User: What is the target, and where does the binder sit?

Model: It is CheW, a bacterial chemotaxis protein. The binder, a nanobody, sits on a glutamate-rich patch spanning strands, a loop and a helix. All structures and binding effects here are computed, not measured.

User: Here are the sequences, each numbered sequentially along its chain.

Target: MGMKDIIMFEIDEERYGFPIDFVREVVEVPKIMPVPETPDFLLGIINLRGEILAVIDTKMRLGLSKTQVDDMSKLIIVESDEHKAGFLVRKLPSVIHIDEEKIVDENFSLSPKVDAKYIAGVVEEEFLVILRPEKLLSVNVD

Starting binder: DVQLQASGGGSVQAGGSLRLSCVASQNIIEVASAGWYRQVPGSQRERVALIWRRLTKYAGSVEGRFTISRDNAKNSIYLQMNNLKPEDSAVYYCRASGSGDYWGQGTQVTVSS

Structure prediction before any mutation:
């Protein structure tokens, strides 16, 4: 029983996070090159130090409205297995240290707008919804 | 680091009111998740009220009687406790979470019938 580190960001004054084990870095948003005939949540691709990565509109990926890219935007680079992509968020995310005992993985009431399949757990004391990055990286929603 | 100073406890008759205050030593209250907890000796610490931005949550036993609030200019959170009952007697602790997890030292509330 220990502590879990979560990279935390906000969408519409609601708090979300990814387990830090999946996070490689947080970067400024490079020029995004649009790619035709892709899902709406895929904003395009970027070249990050020679590596080509998809850029995912995190808000749209969760089934919410589209995000506008601006000077406050950041990318959270997320990797699970062989999949790696940038998740667009607004404003610099932060790290929070959570006692694993505080994470409830059933009866998610904090964010009724987000499909439960994307939710790994919630921390009520932090108003925090912990997401499943591996589910968000997949185009095949199980 | 960040230090939280709780105050405002005391003794009051049932039906009375008290207002707890918690002042942080650094300017964190505007962005922090914060709350009040209480503990009776021999029991686990119980969540009473939580606040983050405009969102609040309350334990069922205090909803409608207690109100959590914050004052960003004073870097403080408050707990207004109305219609107090003997079972509200406890040590009340404030908490703020941000870059770390910070707790106040506690303030005793005693409600007599």
């Amino acid at each position: 029983m220990g502590m879990k580190d979560i990279i935390m960001f906000e969408i519409d004054e609601e708090r979300y996070g990814f387990p830090i084990d999946f996070v490689r870095e947080v970067v400024e948003v490079p020029k995004i090159m649009p790619v035709p005939e892709t899902p709406d949540f895929l904003l395009g691709i970027i070249n990050l130090r020679g590596e080509i990565l998809a850029v995912i509109d995190t808000k749209m990926r969760l089934g919410l409205s589209k995000t506008q890219v601006d000077d406050m935007s950041k990318l959270i680079i997320v990797e699970s297995d062989e999949h790696k992509a940038g998740f667009l968020v607004r404003k610099l995310p932060s790290v929070i240290h959570i006692d694993e005992e505080k994470i409830v993985d059933e009866n998610f009431s904090l964010s009724p707008k987000v499909d439960a399949k994307y939710i790994a757990g919630v921390v009520e004391e932090e108003f925090l919804v912990i997401l499943r990055p591996e589910k968000l990286l997949s185009v095949n929603v199980d | 680091d960040v230090q939280l100073q709780a105050s405002g406890g005391g003794s009051v008759q049932a039906g009375g009111s008290l207002r707890l205050s918690c002042v942080a030593s650094q300017n964190i209250i505007e962005v922090a998740s914060a709350g009040w907890y209480r503990q009776v000796p021999g029991s686990q610490r119980e969540r009473v009220a939580l606040i983050w931005r405009r969102l609040t949550k309350y334990a069922g036993s205090v909803e409608g009687r207690f109100t959590i609030s914050r004052d960003n200019a004073k870097n403080s959170i408050y707990l207004q406790m109305n219609n107090l009952k003997p079972e509200d007697s406890a040590v009340y602790y404030c908490r703020a979470s941000g870059s770390g997890d910070y707790w106040g030292q506690g303030t005793q509330v005693t409600v007599s019938s």

Could changing the binder's arginine 53 to tyrosine, in CDR2, boost affinity?

Model: No, predicted binding falls sharply. Arg53 forms a salt bridge with the target's Glu10, and with tyrosine the candidate finds no reliable placement. The lost charge probably matters.

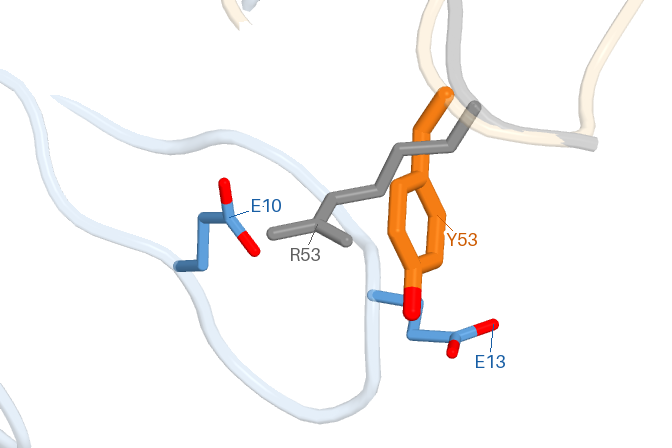
Arginine 53 to tyrosine, overlaid on the earlier pose near Glu10 and Glu13, with the old side chain gray, the new orange and target residues blue. Dashes in these pictures mark polar contacts in a single prediction; the description keeps to bonds found in a majority of the models.

User: Does glycine 98 to aspartate, in CDR3, weaken binding?

Model: Yes, it is predicted to. Gly98 only grazes the target's Val95, which hardly explains why this candidate's position becomes uncertain.

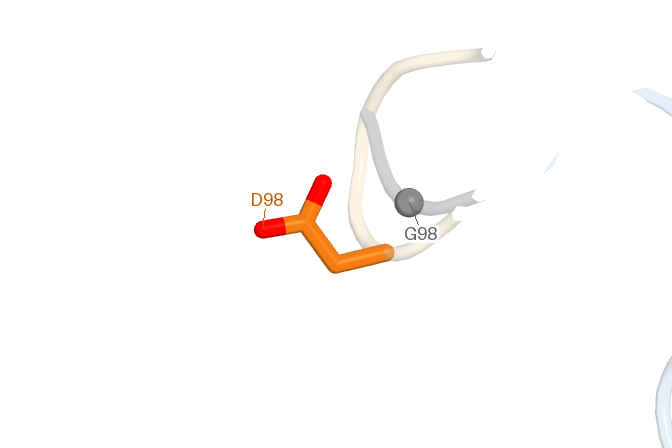
Glycine 98 to aspartate, with no target residue close enough to draw.

User: Could tryptophan 52 to aspartate, in CDR2, tighten the hold?

Model: No, the modelled hold is far looser, with no dependable pose. Trp52 lies against the target's Glu10, Glu13, Glu14, Arg15 and Phe127. Aspartate gives up that broad surface and probably repels the glutamates.

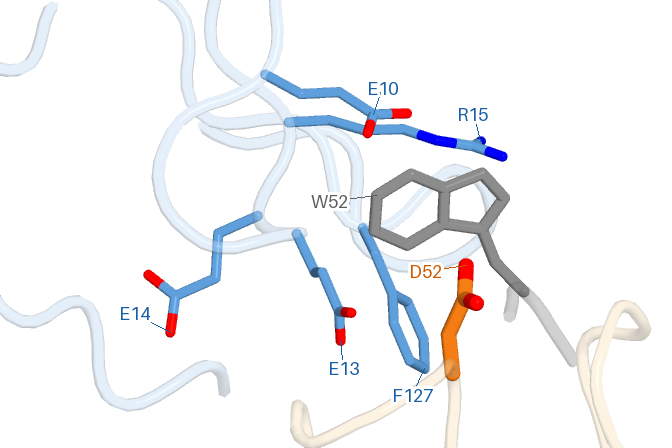
Tryptophan 52 to aspartate, beside target Glu10, Glu13, Glu14, Arg15 and Phe127.

User: Could tryptophan 52 to tyrosine, with leucine 55 to asparagine, boost binding?

Model: Yes, it likely does. Tyr52 still rests on the target's Arg15 and Phe127 and adds hydrogen bonds to Glu10 and Arg15, while Asn55 keeps leucine's contact with Phe127. A ring with a hydroxyl plausibly suits this polar spot, though neither substitution can be credited alone. This pair is now the running best.

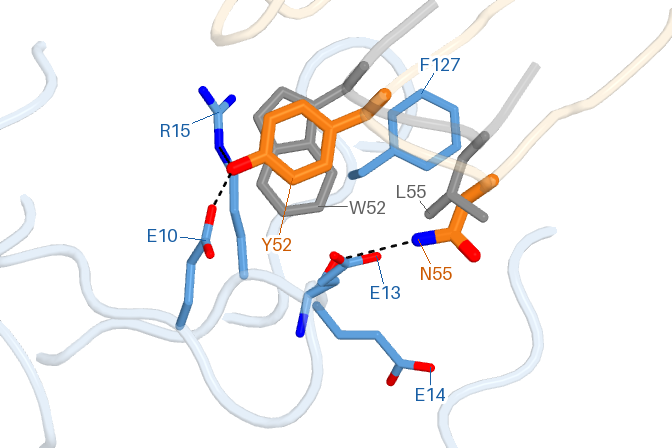
Tryptophan 52 to tyrosine and leucine 55 to asparagine, beside target Glu10, Glu13, Glu14, Arg15 and Phe127.

User: On that background, does glycine 98 to aspartate make a weaker binder?

Model: No, a stronger one is predicted, and it becomes the running best. Gly98 has no stable contact here, whereas Asp98 brushes the target's Met8, Arg15 and Ile96. The binder's Arg95 gains a salt bridge to Glu125, and its Ser33 trades a bond to Glu125's backbone for hydrogen bonds to Arg15 and Glu126. The benefit may be indirect, and evidently depends on the background.

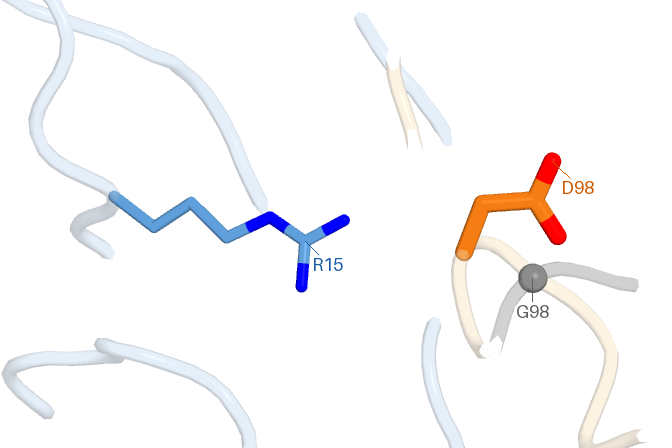
Glycine 98 to aspartate, near target Arg15.

User: Could arginine 53 to asparagine, with arginine 95 to leucine, give a tighter hold?

Model: No, a much looser one is expected, and the placement is unresolved. Arg53 pairs with the target's Glu10, and Arg95 with Glu125 and Glu126. Neutral side chains cannot make those salt bridges, though either loss could dominate.

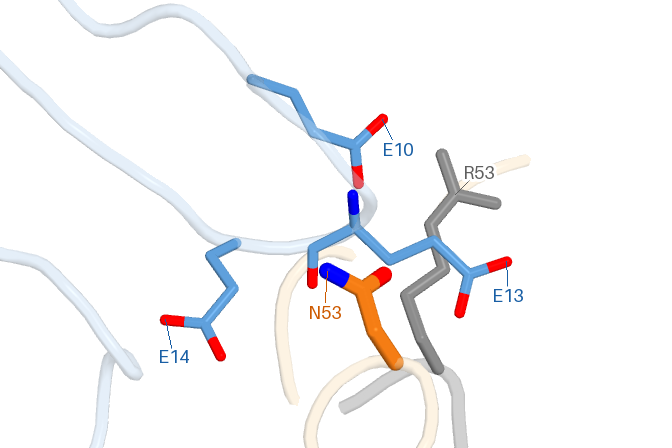
Arginine 53 to asparagine, overlaid on the earlier pose near target Glu10, Glu13 and Glu14.

User: Could tyrosine 52 to tryptophan, plus aspartate 98 to leucine, raise affinity?

Model: No, computed affinity drops steeply. Trp52 packs broadly but lacks the hydrogen bond to the target's Glu10, and Leu98 makes no lasting contact. The binder's Arg95 loses Glu125, and its Asp101 nears the like-charged Glu126. The blame cannot be divided between the substitutions.

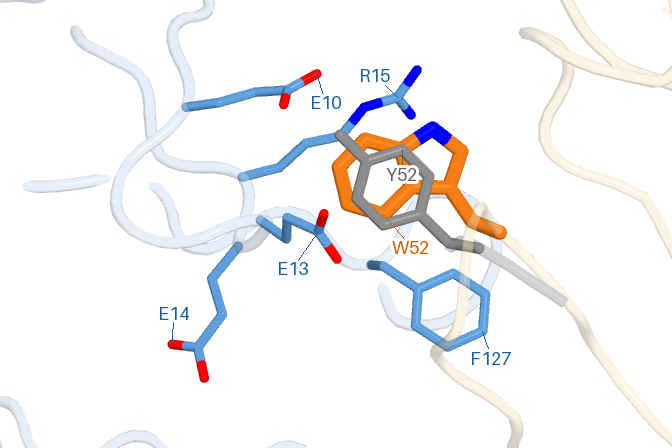
Tyrosine 52 to tryptophan, beside target Glu10, Glu13, Glu14, Arg15 and Phe127.

User: Does serine 99 to histidine, in CDR3, weaken the binder?

Model: Yes, in the predictions. Ser99 skims the target's Ser94 and Val95, while histidine settles on nothing. The binder's Arg95 loses its bridge to Glu125, and Ser97 its backbone bond to Arg15, suggesting that the ring disturbs the loop.

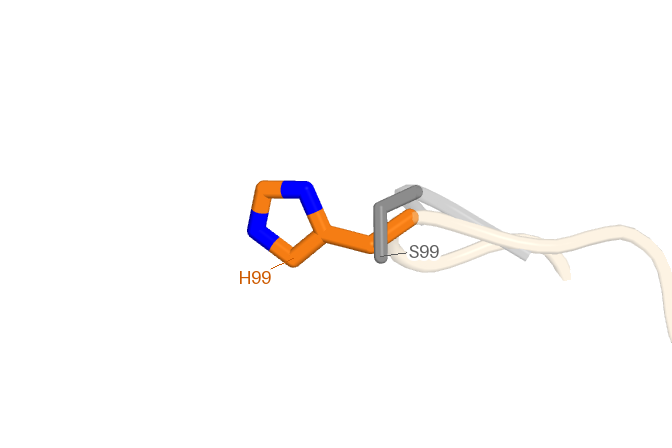
Serine 99 to histidine, with the old binder overlaid on the new pose and no target residue close enough to draw.

User: Could tyrosine 52 to arginine, with arginine 54 to leucine, tighten the grip?

Model: No, the predicted grip is far looser. Arg52 turns the hydrogen bond with the target's Glu10 into a salt bridge, but sits near the positive Arg15. Leu54 gives up the bridge to Glu13 and gains nothing. Repulsion, the lost anchor or both may be responsible.

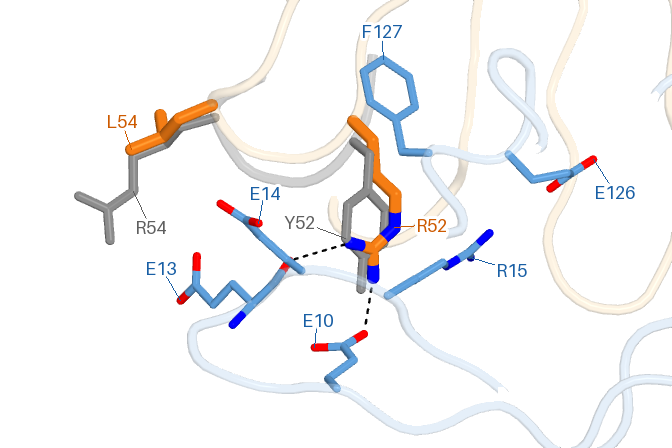
Tyrosine 52 to arginine and arginine 54 to leucine, beside target Glu10, Glu13, Glu14, Arg15, Glu126 and Phe127.

User: Could serine 33 to isoleucine, in CDR1, with lysine 57 to arginine, improve binding?

Model: No, binding likely declines. Ile33 replaces hydrogen bonds to the target's Arg15 and Glu126 with packing against Glu126 and Phe127. Arg57 keeps lysine's contact with Phe127 but loses Glu124. The binder's Arg95 also loses its salt bridges, perhaps through crowding by isoleucine, though the substitutions are not separated.

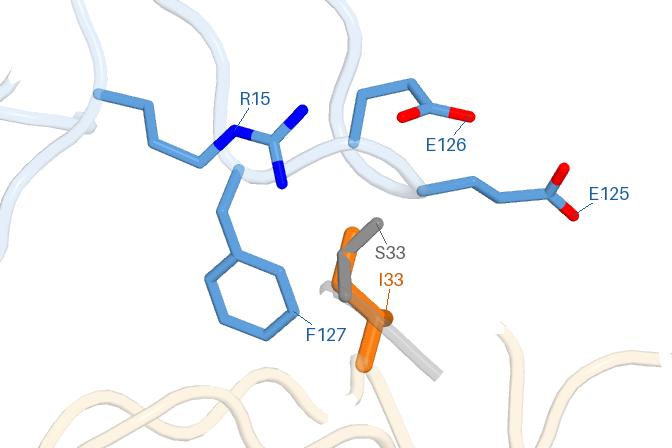
Serine 33 to isoleucine, beside target Arg15, Glu125, Glu126 and Phe127.

User: Does serine 33 to glutamate make binding weaker?

Model: Yes, much weaker by prediction, with no trustworthy pose. Ser33 sits against the target's Glu126, where a longer, negative side chain probably meets both crowding and repulsion.

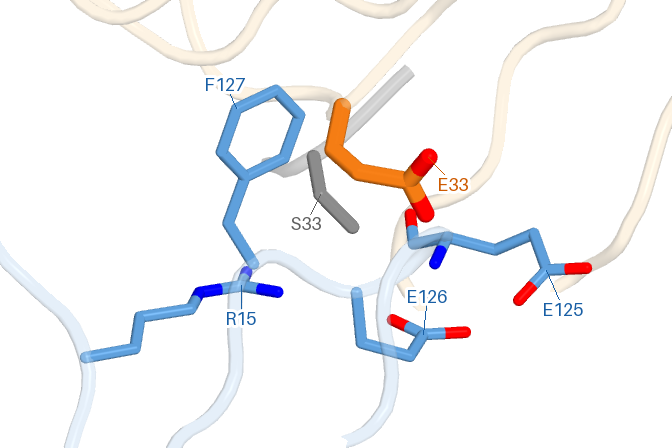
Serine 33 to glutamate, beside target Arg15, Glu125, Glu126 and Phe127.

User: Could alanine 32 to proline firm up the hold?

Model: No, the modelled hold loosens greatly. Ala32 lightly touches the target's Arg15, and proline does not keep that contact. Neighboring Ser33 loses its hold on Arg15 and Glu126, so proline may distort CDR1.

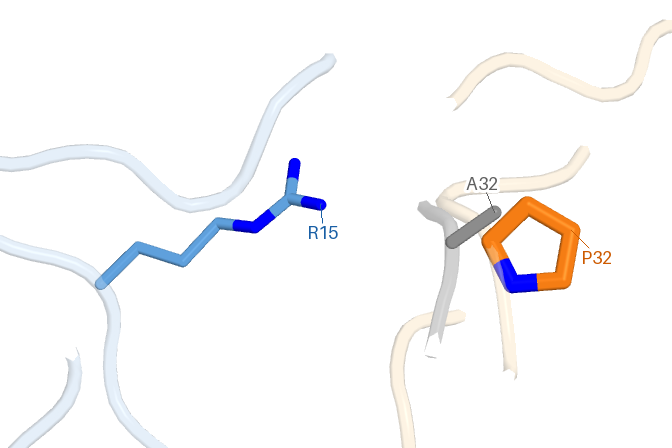
Alanine 32 to proline, near target Arg15.

User: Could serine 33 to alanine boost affinity?

Model: Yes, it likely does, making this candidate the running best. Ala33 gives up serine's hydrogen bonds to the target's Arg15 and Glu126 but still nestles against Glu126. The contacts don't explain the gain, though a methyl may fit without the cost of stripping water from a hydroxyl.

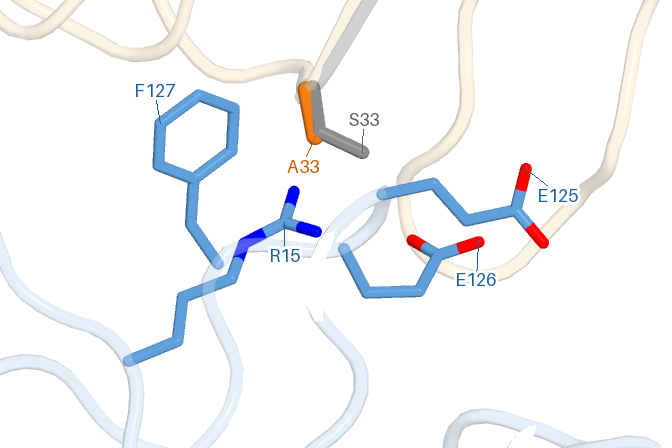
Serine 33 to alanine, beside target Arg15, Glu125, Glu126 and Phe127.

User: Does leucine 50 to arginine, in CDR2, make a weaker binder?

Model: Yes, a far weaker one is predicted, and its position is unclear. Leu50 lies against the target's Glu124, Glu125 and Phe127. Despite the nearby acids, this spot seems to need compact, nonpolar packing.

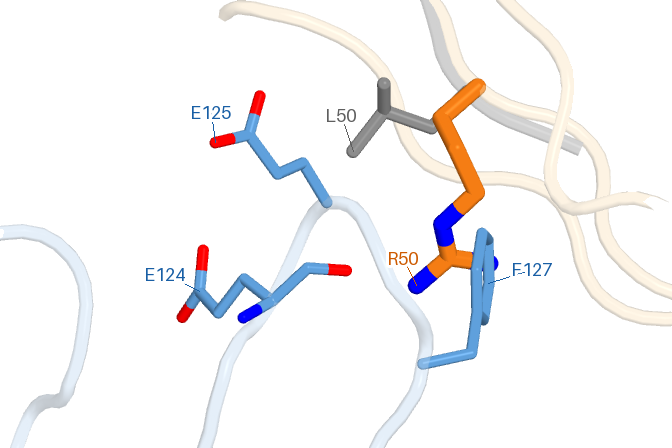
Leucine 50 to arginine, overlaid on the earlier pose near target Glu124, Glu125 and Phe127.

User: Could arginine 53 to lysine, with arginine 54 to serine, tighten the hold?

Model: No, the expected hold stays similar, so the running best stands. Lys53 preserves the salt bridge to the target's Glu10. Ser54 swaps the bridge to Glu13 for hydrogen bonds, which apparently suffice here.

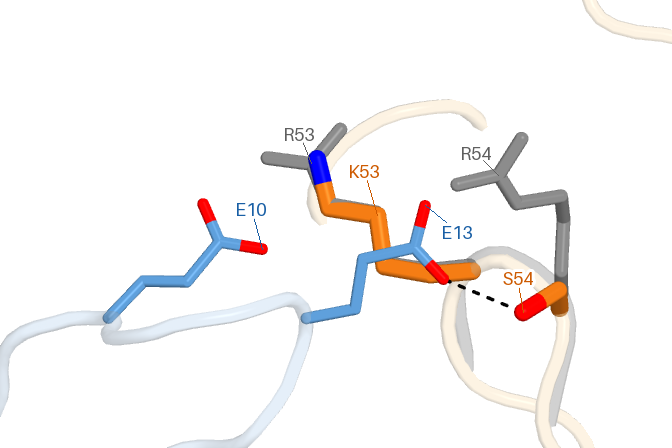
Arginine 53 to lysine and arginine 54 to serine, beside target Glu10 and Glu13.

User: Could alanine 33 to glycine strengthen binding?

Model: No, predicted binding drops sharply. Gly33 loses the packing against the target's Glu126 and merely grazes Arg15. Removing the methyl probably leaves a gap or loosens the loop.

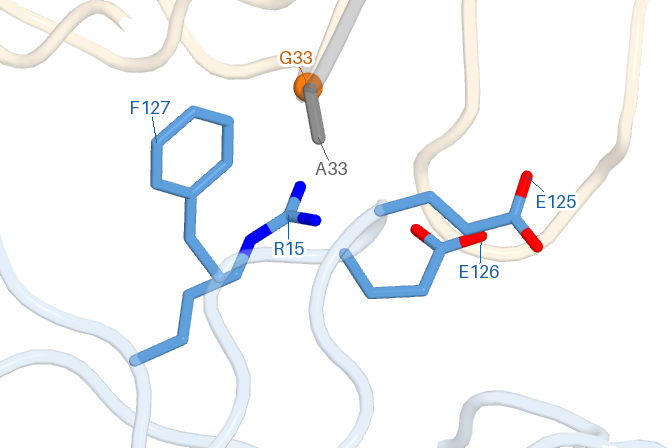
Alanine 33 to glycine, beside target Arg15, Glu125, Glu126 and Phe127.

User: Which design is best overall?

Model: The one combining Ala33, Tyr52, Asn55 and Asp98. It is predicted to bind far better than the starting binder, with a confidently modelled interface.

Final binder: DVQLQASGGGSVQAGGSLRLSCVASQNIIEVAAAGWYRQVPGSQRERVALIYRRNTKYAGSVEGRFTISRDNAKNSIYLQMNNLKPEDSAVYYCRASDSGDYWGQGTQVTVSS

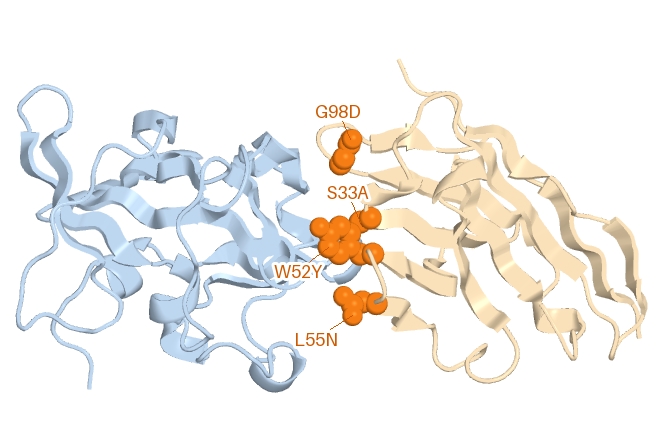
The final complex, with the target pale blue, the binder pale orange and the changed side chains as orange spheres.

User: What does this target want from a binder?

Model: The predictions favor positive charges facing its glutamates: arginine or lysine at binder position 53 for Glu10, Arg47 for Glu124, and Arg95 for Glu125 and Glu126. Position 54 seems to need a partner for Glu13, whether charged or hydrogen bonding. Around the target's Phe127, they favor leucine at 50 and an aromatic ring at 52, ideally tyrosine accompanied by Asn55. Position 33 does best with alanine's small methyl, and Asp98 helps only once Tyr52 and Asn55 are present.

They disfavor acids at 33 or 52, glycine at 33, proline at 32, histidine at 99, arginine at 50, and removing the charge that meets Glu10.